# Substitutions in a minibinder against a HutD-family protein

The target is a HutD-family protein from Liquorilactobacillus.

Target sequence: MLLKRAENCQTTQWSGGKTTELYIFPEKSSYLEKNFDFRFSFATVDVKLSKFTSLPGYKRILMPLSNSIELNNGKQDTTIQVGNAYEFDGGTPIESKGISTDVNVMLNHEFNGQISLIEEENKVVKTSMDYIGVFNLGSEIELELKNEKLVLFPKDCVIIDNANGENLNVNLNVVGDVKRIILFEVKKGDEAV

Starting binder: MSFFFEFLSEEEKERFERLFMQLYRIVRRMYYEAQANGDPDAEELRELLRIMENLYFMLFGEP

Here is the predicted structure of the unmutated complex.
Amino acid sequence: MLLKRAENCQTTQWSGGKTTELYIFPEKSSYLEKNFDFRFSFATVDVKLSKFTSLPGYKRILMPLSNSIELNNGKQDTTIQVGNAYEFDGGTPIESKGISTDVNVMLNHEFNGQISLIEEENKVVKTSMDYIGVFNLGSEIELELKNEKLVLFPKDCVIIDNANGENLNVNLNVVGDVKRIILFEVKKGDEAV
Amino acid sequence: MSFFFEFLSEEEKERFERLFMQLYRIVRRMYYEAQANGDPDAEELRELLRIMENLYFMLFGEP
């Protein structure tokens, strides 16, 4: 397991807010070069109207966390409620309305993924996905996997490399009153025929 | 308050971004080479990459 303490995650300021990169794969890839396979991020959007970066060749999955947001792709408006994940084509021009925090996954064509919100005091996550991110937005949690135990403080993240596709039981126990954990999961897809 | 960057044409912005990315890739290559050789300059190059990434997001990046 790769433990990423909140202070060790890179946060960048942009014109409408800030974004924290929780994980990028492969390790030597970069967001700026657009040569990554997938990327987990957490953002604060401080402006009512913003324009998403165009990412041709990527899918995006977005979950707002503090307020609902409205996305416009030039054809339709879609309102995304807090805690609901929404997948869209990263190459399409998108305008966003609403001030909110969010989490996001960017995926190239080789990967599929999902974002889930866990609000339970005790949870066993059963997964066989290839890469799992556990991002704590609540009170301190205890995480156990395969007899390894970790403590995650607020805004800490753990990355689990499961590229061999084993069936995992990730035990999560919240120590405190605020139960808010974001689960990122990605899996390398089947080859297109 | 507008940055001078907002006064550039779309073509000028695209040219600036292309040149910026050329420089960024050079610095990344230097960083990984320095890191592989145990060169103490690797730490300064990592900080330079952080600065360049912040500047990129200030000029071009959105959520």

All structures and outcomes here are computed predictions, plausible but not checked by measurement.

## The binder's helices and tail

Does E62D raise, lower or preserve predicted binding? It lowers it. The binder's Glu62, in the C-terminal tail, only grazes target Trp14, Tyr31 and Thr53. Aspartate keeps the charge on a shorter side chain, yet the variant has no reliable placement on the target. Such faint contacts do not explain the loss.

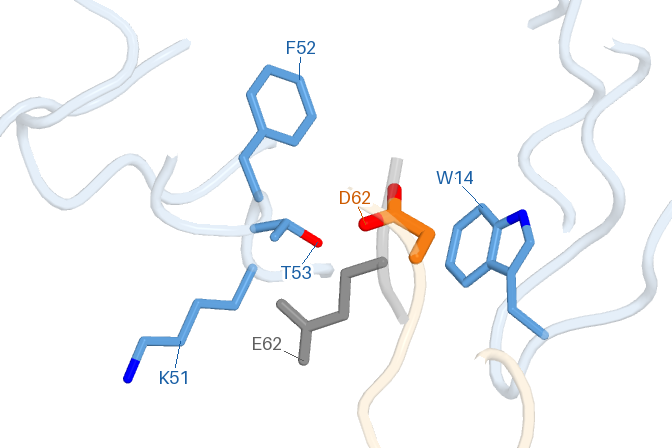
E62D overlaid on the earlier pose, with the old side chain gray, the new one orange, and target Trp14, Lys51, Phe52 and Thr53 blue. Each close-up shows one of several predicted models, with close polar atoms joined by dashes; only those that persist from model to model count as bonds in the text.

Does R28H improve the expected affinity? No, it drops. From helix 2, the binder's Arg28 hydrogen-bonds to the backbone of target Lys28 and Ser29, rests against Ser30 and forms a salt bridge with Glu33. The histidine variant finds no convincing position, probably because a shorter, mostly neutral side chain cannot serve all those partners.

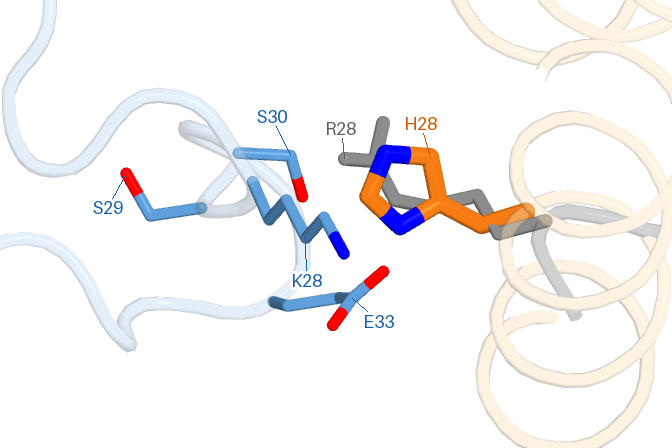
R28H beside target Lys28, Ser29, Ser30 and Glu33.

Would the binder be predicted to bind better or worse after M58I? Worse, apparently. The binder's Met58, on helix 3, lightly brushes target Gln13 and Trp14, and with isoleucine the complex becomes uncertain. Branching near the backbone may fit less well than a flexible chain, though the contacts offer little evidence.

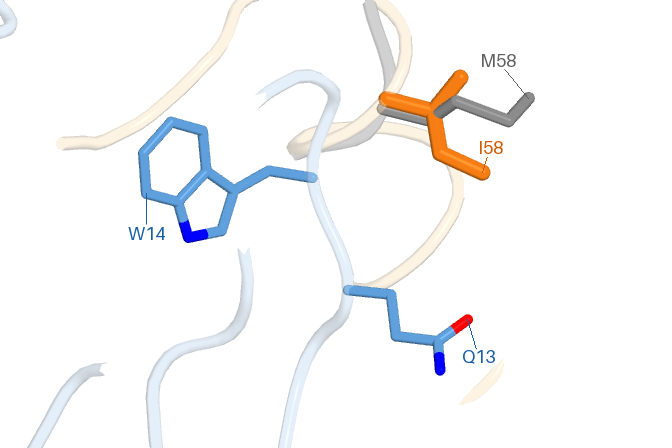
M58I near target Gln13 and Trp14.

What happens to modelled binding in the M21H variant? It likely goes down. The binder's Met21, on helix 2, lies against target Leu32 and Glu33, whereas the histidine variant cannot be placed with confidence. A rigid, polar ring is presumably a poorer cover for leucine than a pliable nonpolar chain.

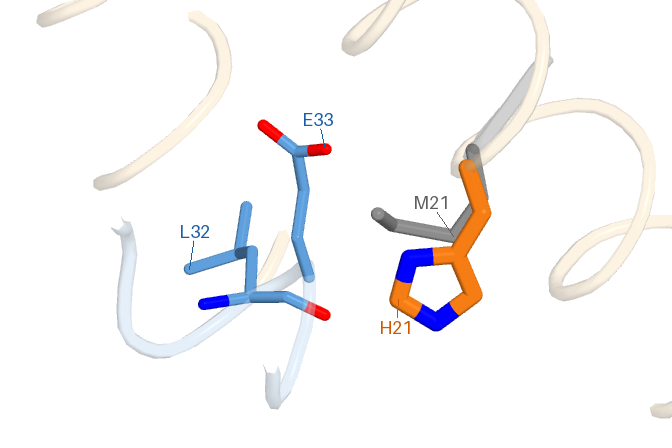
M21H overlaid on the earlier pose, beside target Leu32 and Glu33.

What is the verdict on Y56R? Unfavorable, with weaker binding predicted. The binder's Tyr56, on helix 3, also leans on target Leu32, and arginine leaves no dependable binding arrangement. Trading an aromatic face for a charge probably suits this hydrophobic spot badly.

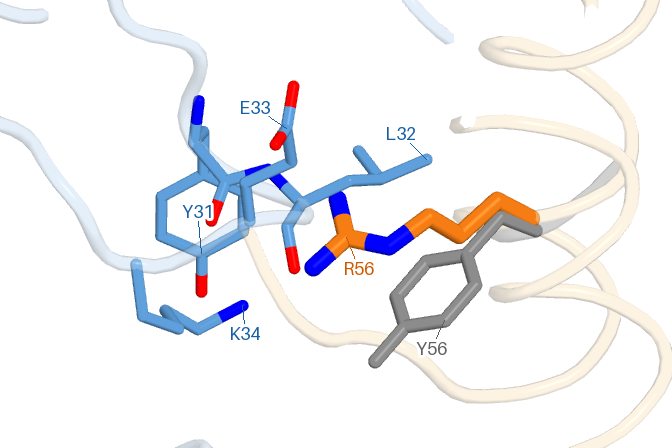
Y56R overlaid on the earlier pose, with target Tyr31, Leu32, Glu33 and Lys34.

Is F57L expected to strengthen, weaken or preserve binding? It roughly preserves it. On helix 3, the binder's Phe57 touches target Thr12, Tyr31 and Leu32, and leucine retains Thr12 and Tyr31. The aromatic ring and its reach to Leu32 therefore seem dispensable. Without a gain, the starting sequence remains the working design.

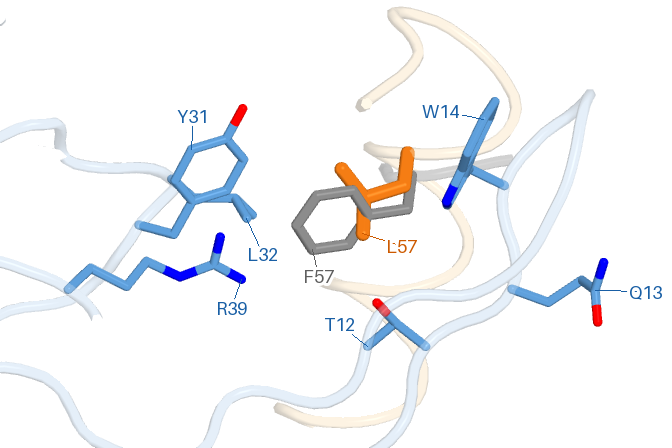
F57L with target Thr12, Tyr31 and Leu32 among its neighbors.

Does predicted affinity improve with G61W? No, it falls. The binder's Gly61, in the tail, makes only glancing contact with target Trp14 and Thr53, and the tryptophan variant has no well-defined pose. The large ring may lack room, or the tail may need a backbone shape that glycine adopts more easily.

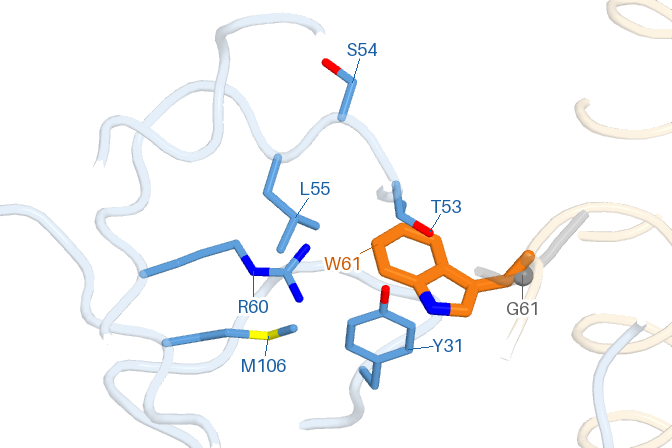
G61W overlaid on the earlier pose, near target Tyr31, Thr53 and Arg60.

## The C-terminus and the edges of the interface

Should the binder hold on better or worse after P63H? Better, by prediction. The binder's terminal Pro63 sits against target Trp14 and Phe52, with a backbone hydrogen bond to Arg60. Histidine keeps all of this and adds contact with target Val45, hydrogen bonds to Ser50 and Asp102, and a backbone-to-backbone bond with Lys51. A ring that can both pack and hydrogen-bond appears to suit this mixed site. P63H enters the working design.

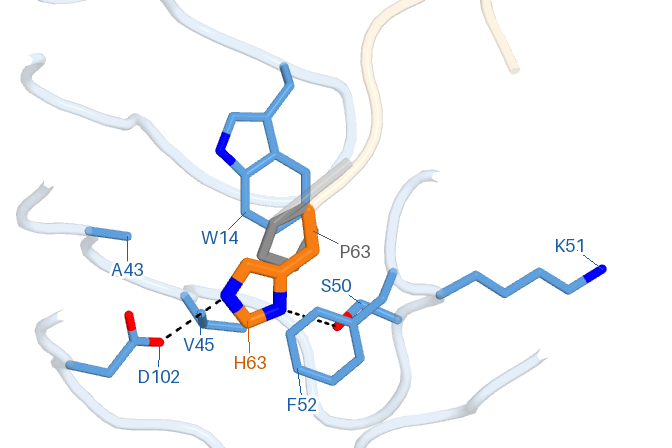
P63H among target Trp14, Val45, Ser50, Lys51, Phe52 and Asp102.

What becomes of computed binding with A36D? It likely goes up. The binder's Ala36, on helix 2, has no consistent contact with the target, and aspartate just reaches target Lys28. Attraction between opposite charges could help, but no salt bridge appears and the contact is too faint to settle the cause. A36D is carried forward.

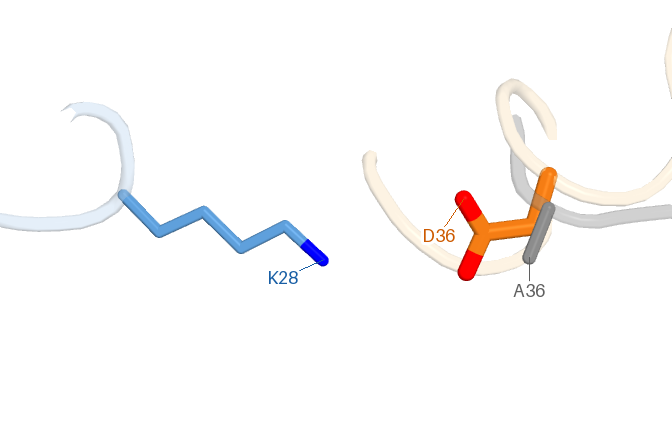
A36D near target Lys28.

How is R50N judged? Indifferent, with no real change in predicted binding. The binder's Arg50, on helix 3, skims target Gln10, while asparagine makes a hydrogen bond to it. A bond at the edge of an interface may merely replace one with water, which would explain the lack of benefit. Arg50 stays.

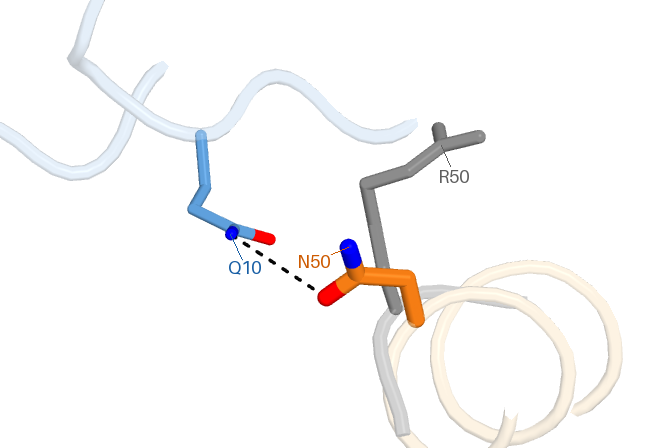
R50N beside target Gln10.

Does H63E raise, lower or maintain modelled binding? It lowers it sharply. Of the binder's His63 contacts, glutamate retains only target Trp14, losing the packing with Val45 and Phe52 and every hydrogen bond. The binder's Glu62 now touches Trp14 too, but does not compensate. A carboxylate is probably a poor match for a site that combines nonpolar residues with the acidic Asp102. His63 is retained.

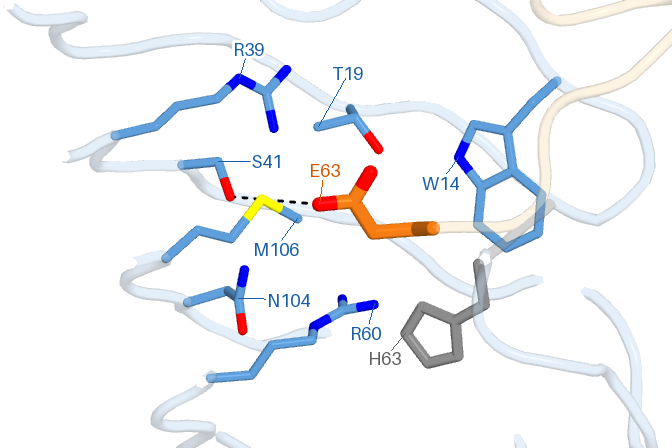
H63E with target Trp14, Arg39 and Arg60 among the surrounding residues.

## Helix 2 and the target's short helix

Is affinity expected to improve with R25Y? No, it declines. The binder's Arg25 lies against target Glu33, and tyrosine does the same. Since the contact survives, the likelier cost is the removal of a positive charge next to an acidic residue.

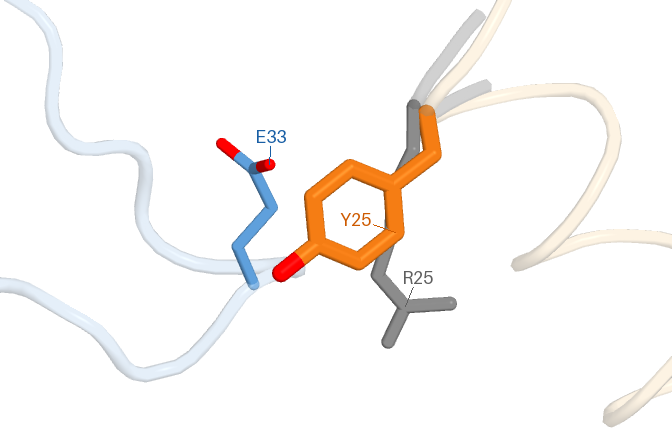
R25Y beside target Glu33.

Would predicted binding be better or worse after Y24H? Much worse, apparently. The binder's Tyr24 spreads across target Ser30, Leu32 and Glu33, and with histidine no trustworthy pose emerges. Both residues are aromatic, so a ring alone is not enough; tyrosine's greater size and less polar face probably matter.

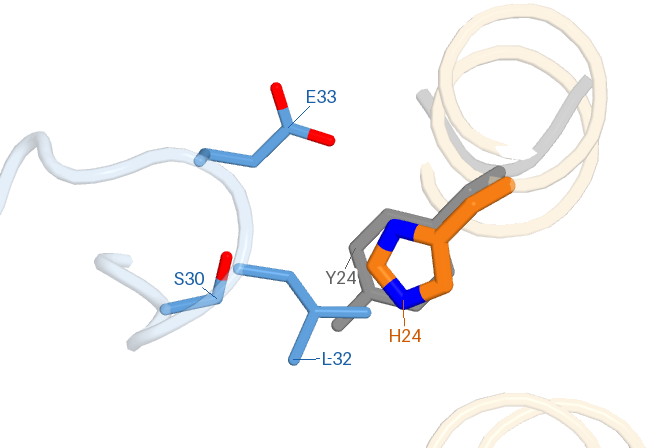
Y24H with target Ser30, Leu32 and Glu33.

## Helix 3, the tail and the target's strands

What happens to binding in the F57S variant? It is predicted to go up. The binder's Phe57 gives up its packing against target Thr12, Tyr31 and Leu32, and serine instead hydrogen-bonds to the backbone of target Gln13. Its neighbors engage as well: binder Asn54 touches Thr12 and bonds to the Gln13 backbone, and binder Met58 forms a backbone-to-backbone bond with Gln13.

A small polar side chain seems to let helix 3 settle against this strand. That would also fit the unchanged result with leucine, which is still bulky and has no side-chain hydrogen bond to offer. F57S joins P63H and A36D in the working design.

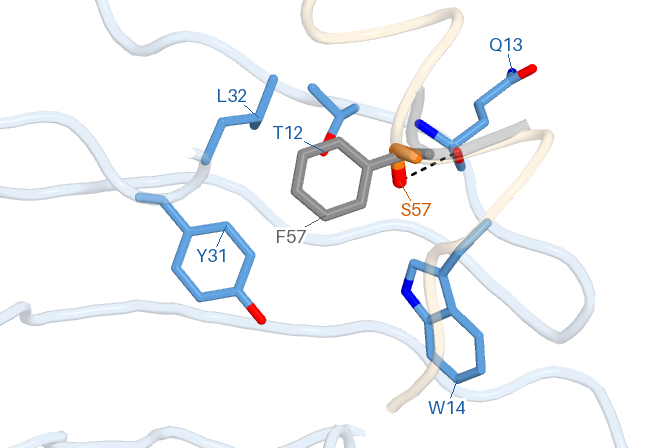
F57S with target Thr12, Gln13, Trp14, Tyr31 and Leu32.

What is the verdict on E62D in this working design? Favorable, with stronger binding predicted. The binder's Glu62 now rests on target Lys51 and has a backbone hydrogen bond to Thr53. Aspartate keeps that bond but leaves Lys51. It forms a salt bridge with target Arg39, hydrogen-bonds to Thr12, makes a backbone bond to Thr19, and nestles against Thr19 and Tyr31.

Other contacts shift too. Binder Tyr56 gains a hydrogen bond to target Lys34, binder Ser57 switches its bond from Gln13 to Thr12, and binder Met58 meets Trp14. Binder Asn54 loses its packing on target Thr12, and binder His63 its bond to Ser50.

The same substitution lowered predicted binding in the first trial, so its effect depends on the rest of the binder. Removing Phe57 may have opened space by target Thr12 and Tyr31, or His63 may hold the tail in place, but no trial separates these explanations. E62D is carried forward.

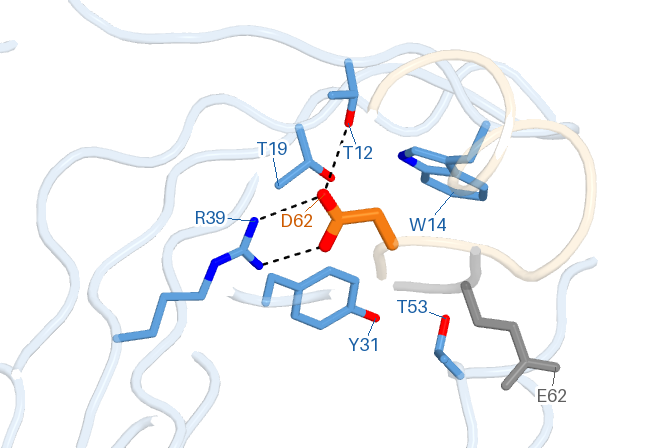
E62D with the old binder overlaid on the new pose, among target Thr12, Thr19, Tyr31, Arg39 and Thr53.

## Helix contacts around target Glu33, Gln10 and Leu32

Does R25M raise, lower or preserve computed binding? It lowers it. In the working design, the binder's Arg25 both touches target Glu33 and forms a salt bridge with it. Methionine keeps only the touch. Together with the tyrosine result, this suggests that the position needs its positive charge.

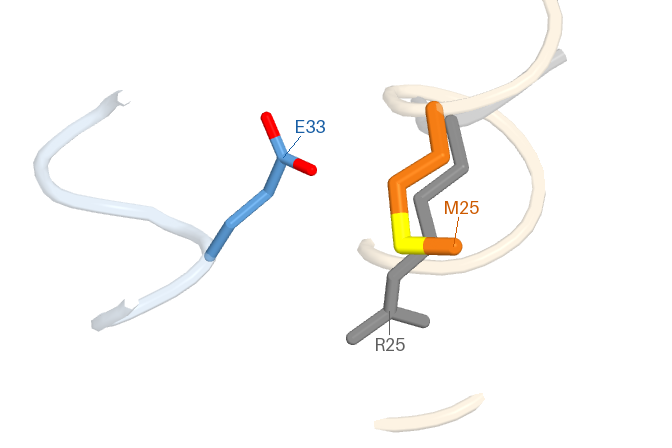
R25M beside target Glu33.

Does R50H improve the modelled affinity? No, it holds about steady. The binder's Arg50 is in marginal contact with target Gln10, and histidine is equally marginal with Gln10 and Thr11. Binder Met58 picks up target Ser15, to no evident advantage. As with asparagine, this position appears tolerant, and the working design is unchanged.

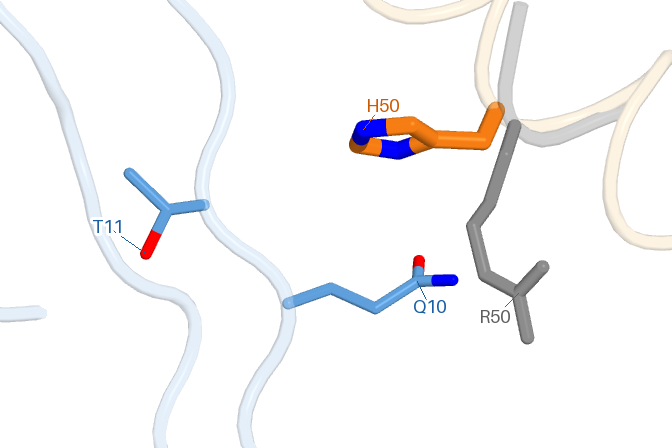
R50H near target Gln10 and Thr11.

Is the binder expected to bind better or worse after Y24L? Far worse. The binder's Tyr24 covers target Leu32 and Glu33, while leucine reaches only Leu32. The losses spread: binder Arg25 no longer packs against target Glu33, binder Arg28 loses its bond to the Ser29 backbone, and binder Tyr56 its bond to Lys34. With histidine also faring badly, tyrosine's broad ring seems to help seat the surrounding residues. Tyr24 stays.

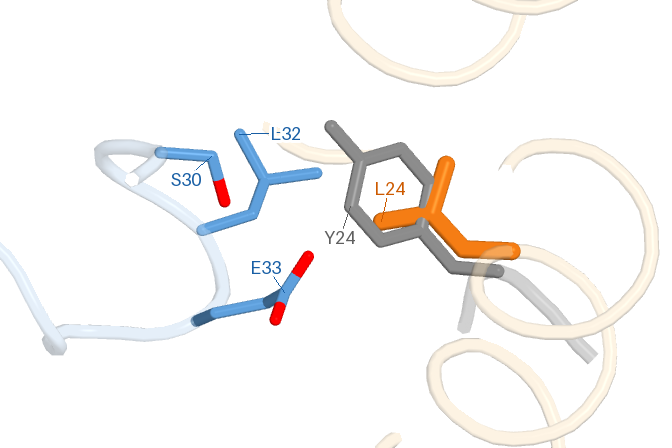
Y24L with target Ser30, Leu32 and Glu33.

## What the target wants from a binder

The best design combines A36D, F57S, E62D and P63H. It is predicted to bind far better than the starting binder, with a confidently modelled interface.

Final binder: MSFFFEFLSEEEKERFERLFMQLYRIVRRMYYEAQDNGDPDAEELRELLRIMENLYSMLFGDH

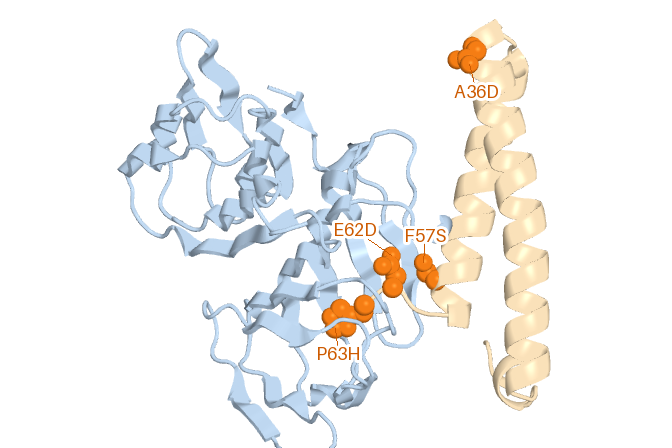
The final complex, with the target pale blue, the binder pale orange and the side chains that differ from the start as orange spheres.

Around target Leu32 and Glu33, the predictions favor nonpolar and aromatic cover from binder Met21, Tyr56 and especially Tyr24. They also favor long, positive side chains at binder positions 25 and 28: both arginines pair with target Glu33, and Arg28 ties into the adjoining loop backbone.

Along target Thr12 to Trp14, they favor a small hydrogen-bonding residue at binder position 57, supported by Asn54 and Met58. In the binder's tail, they favor glycine at 61 and histidine at 63, which packs among target Trp14, Val45 and Phe52 and bonds to Asp102. Aspartate at 62 pairs with target Arg39, but helps only in the design that already carries the other substitutions. At the edges, aspartate at binder position 36 is favored for less certain reasons, while position 50 accepts arginine, asparagine or histidine about equally.

The predictions argue against shrinking binder Tyr24, removing the charge at 25 or 28, and placing histidine at 21 or arginine at 56. They also discourage isoleucine at 58, a bulky ring at 61 and, strongly, glutamate at 63.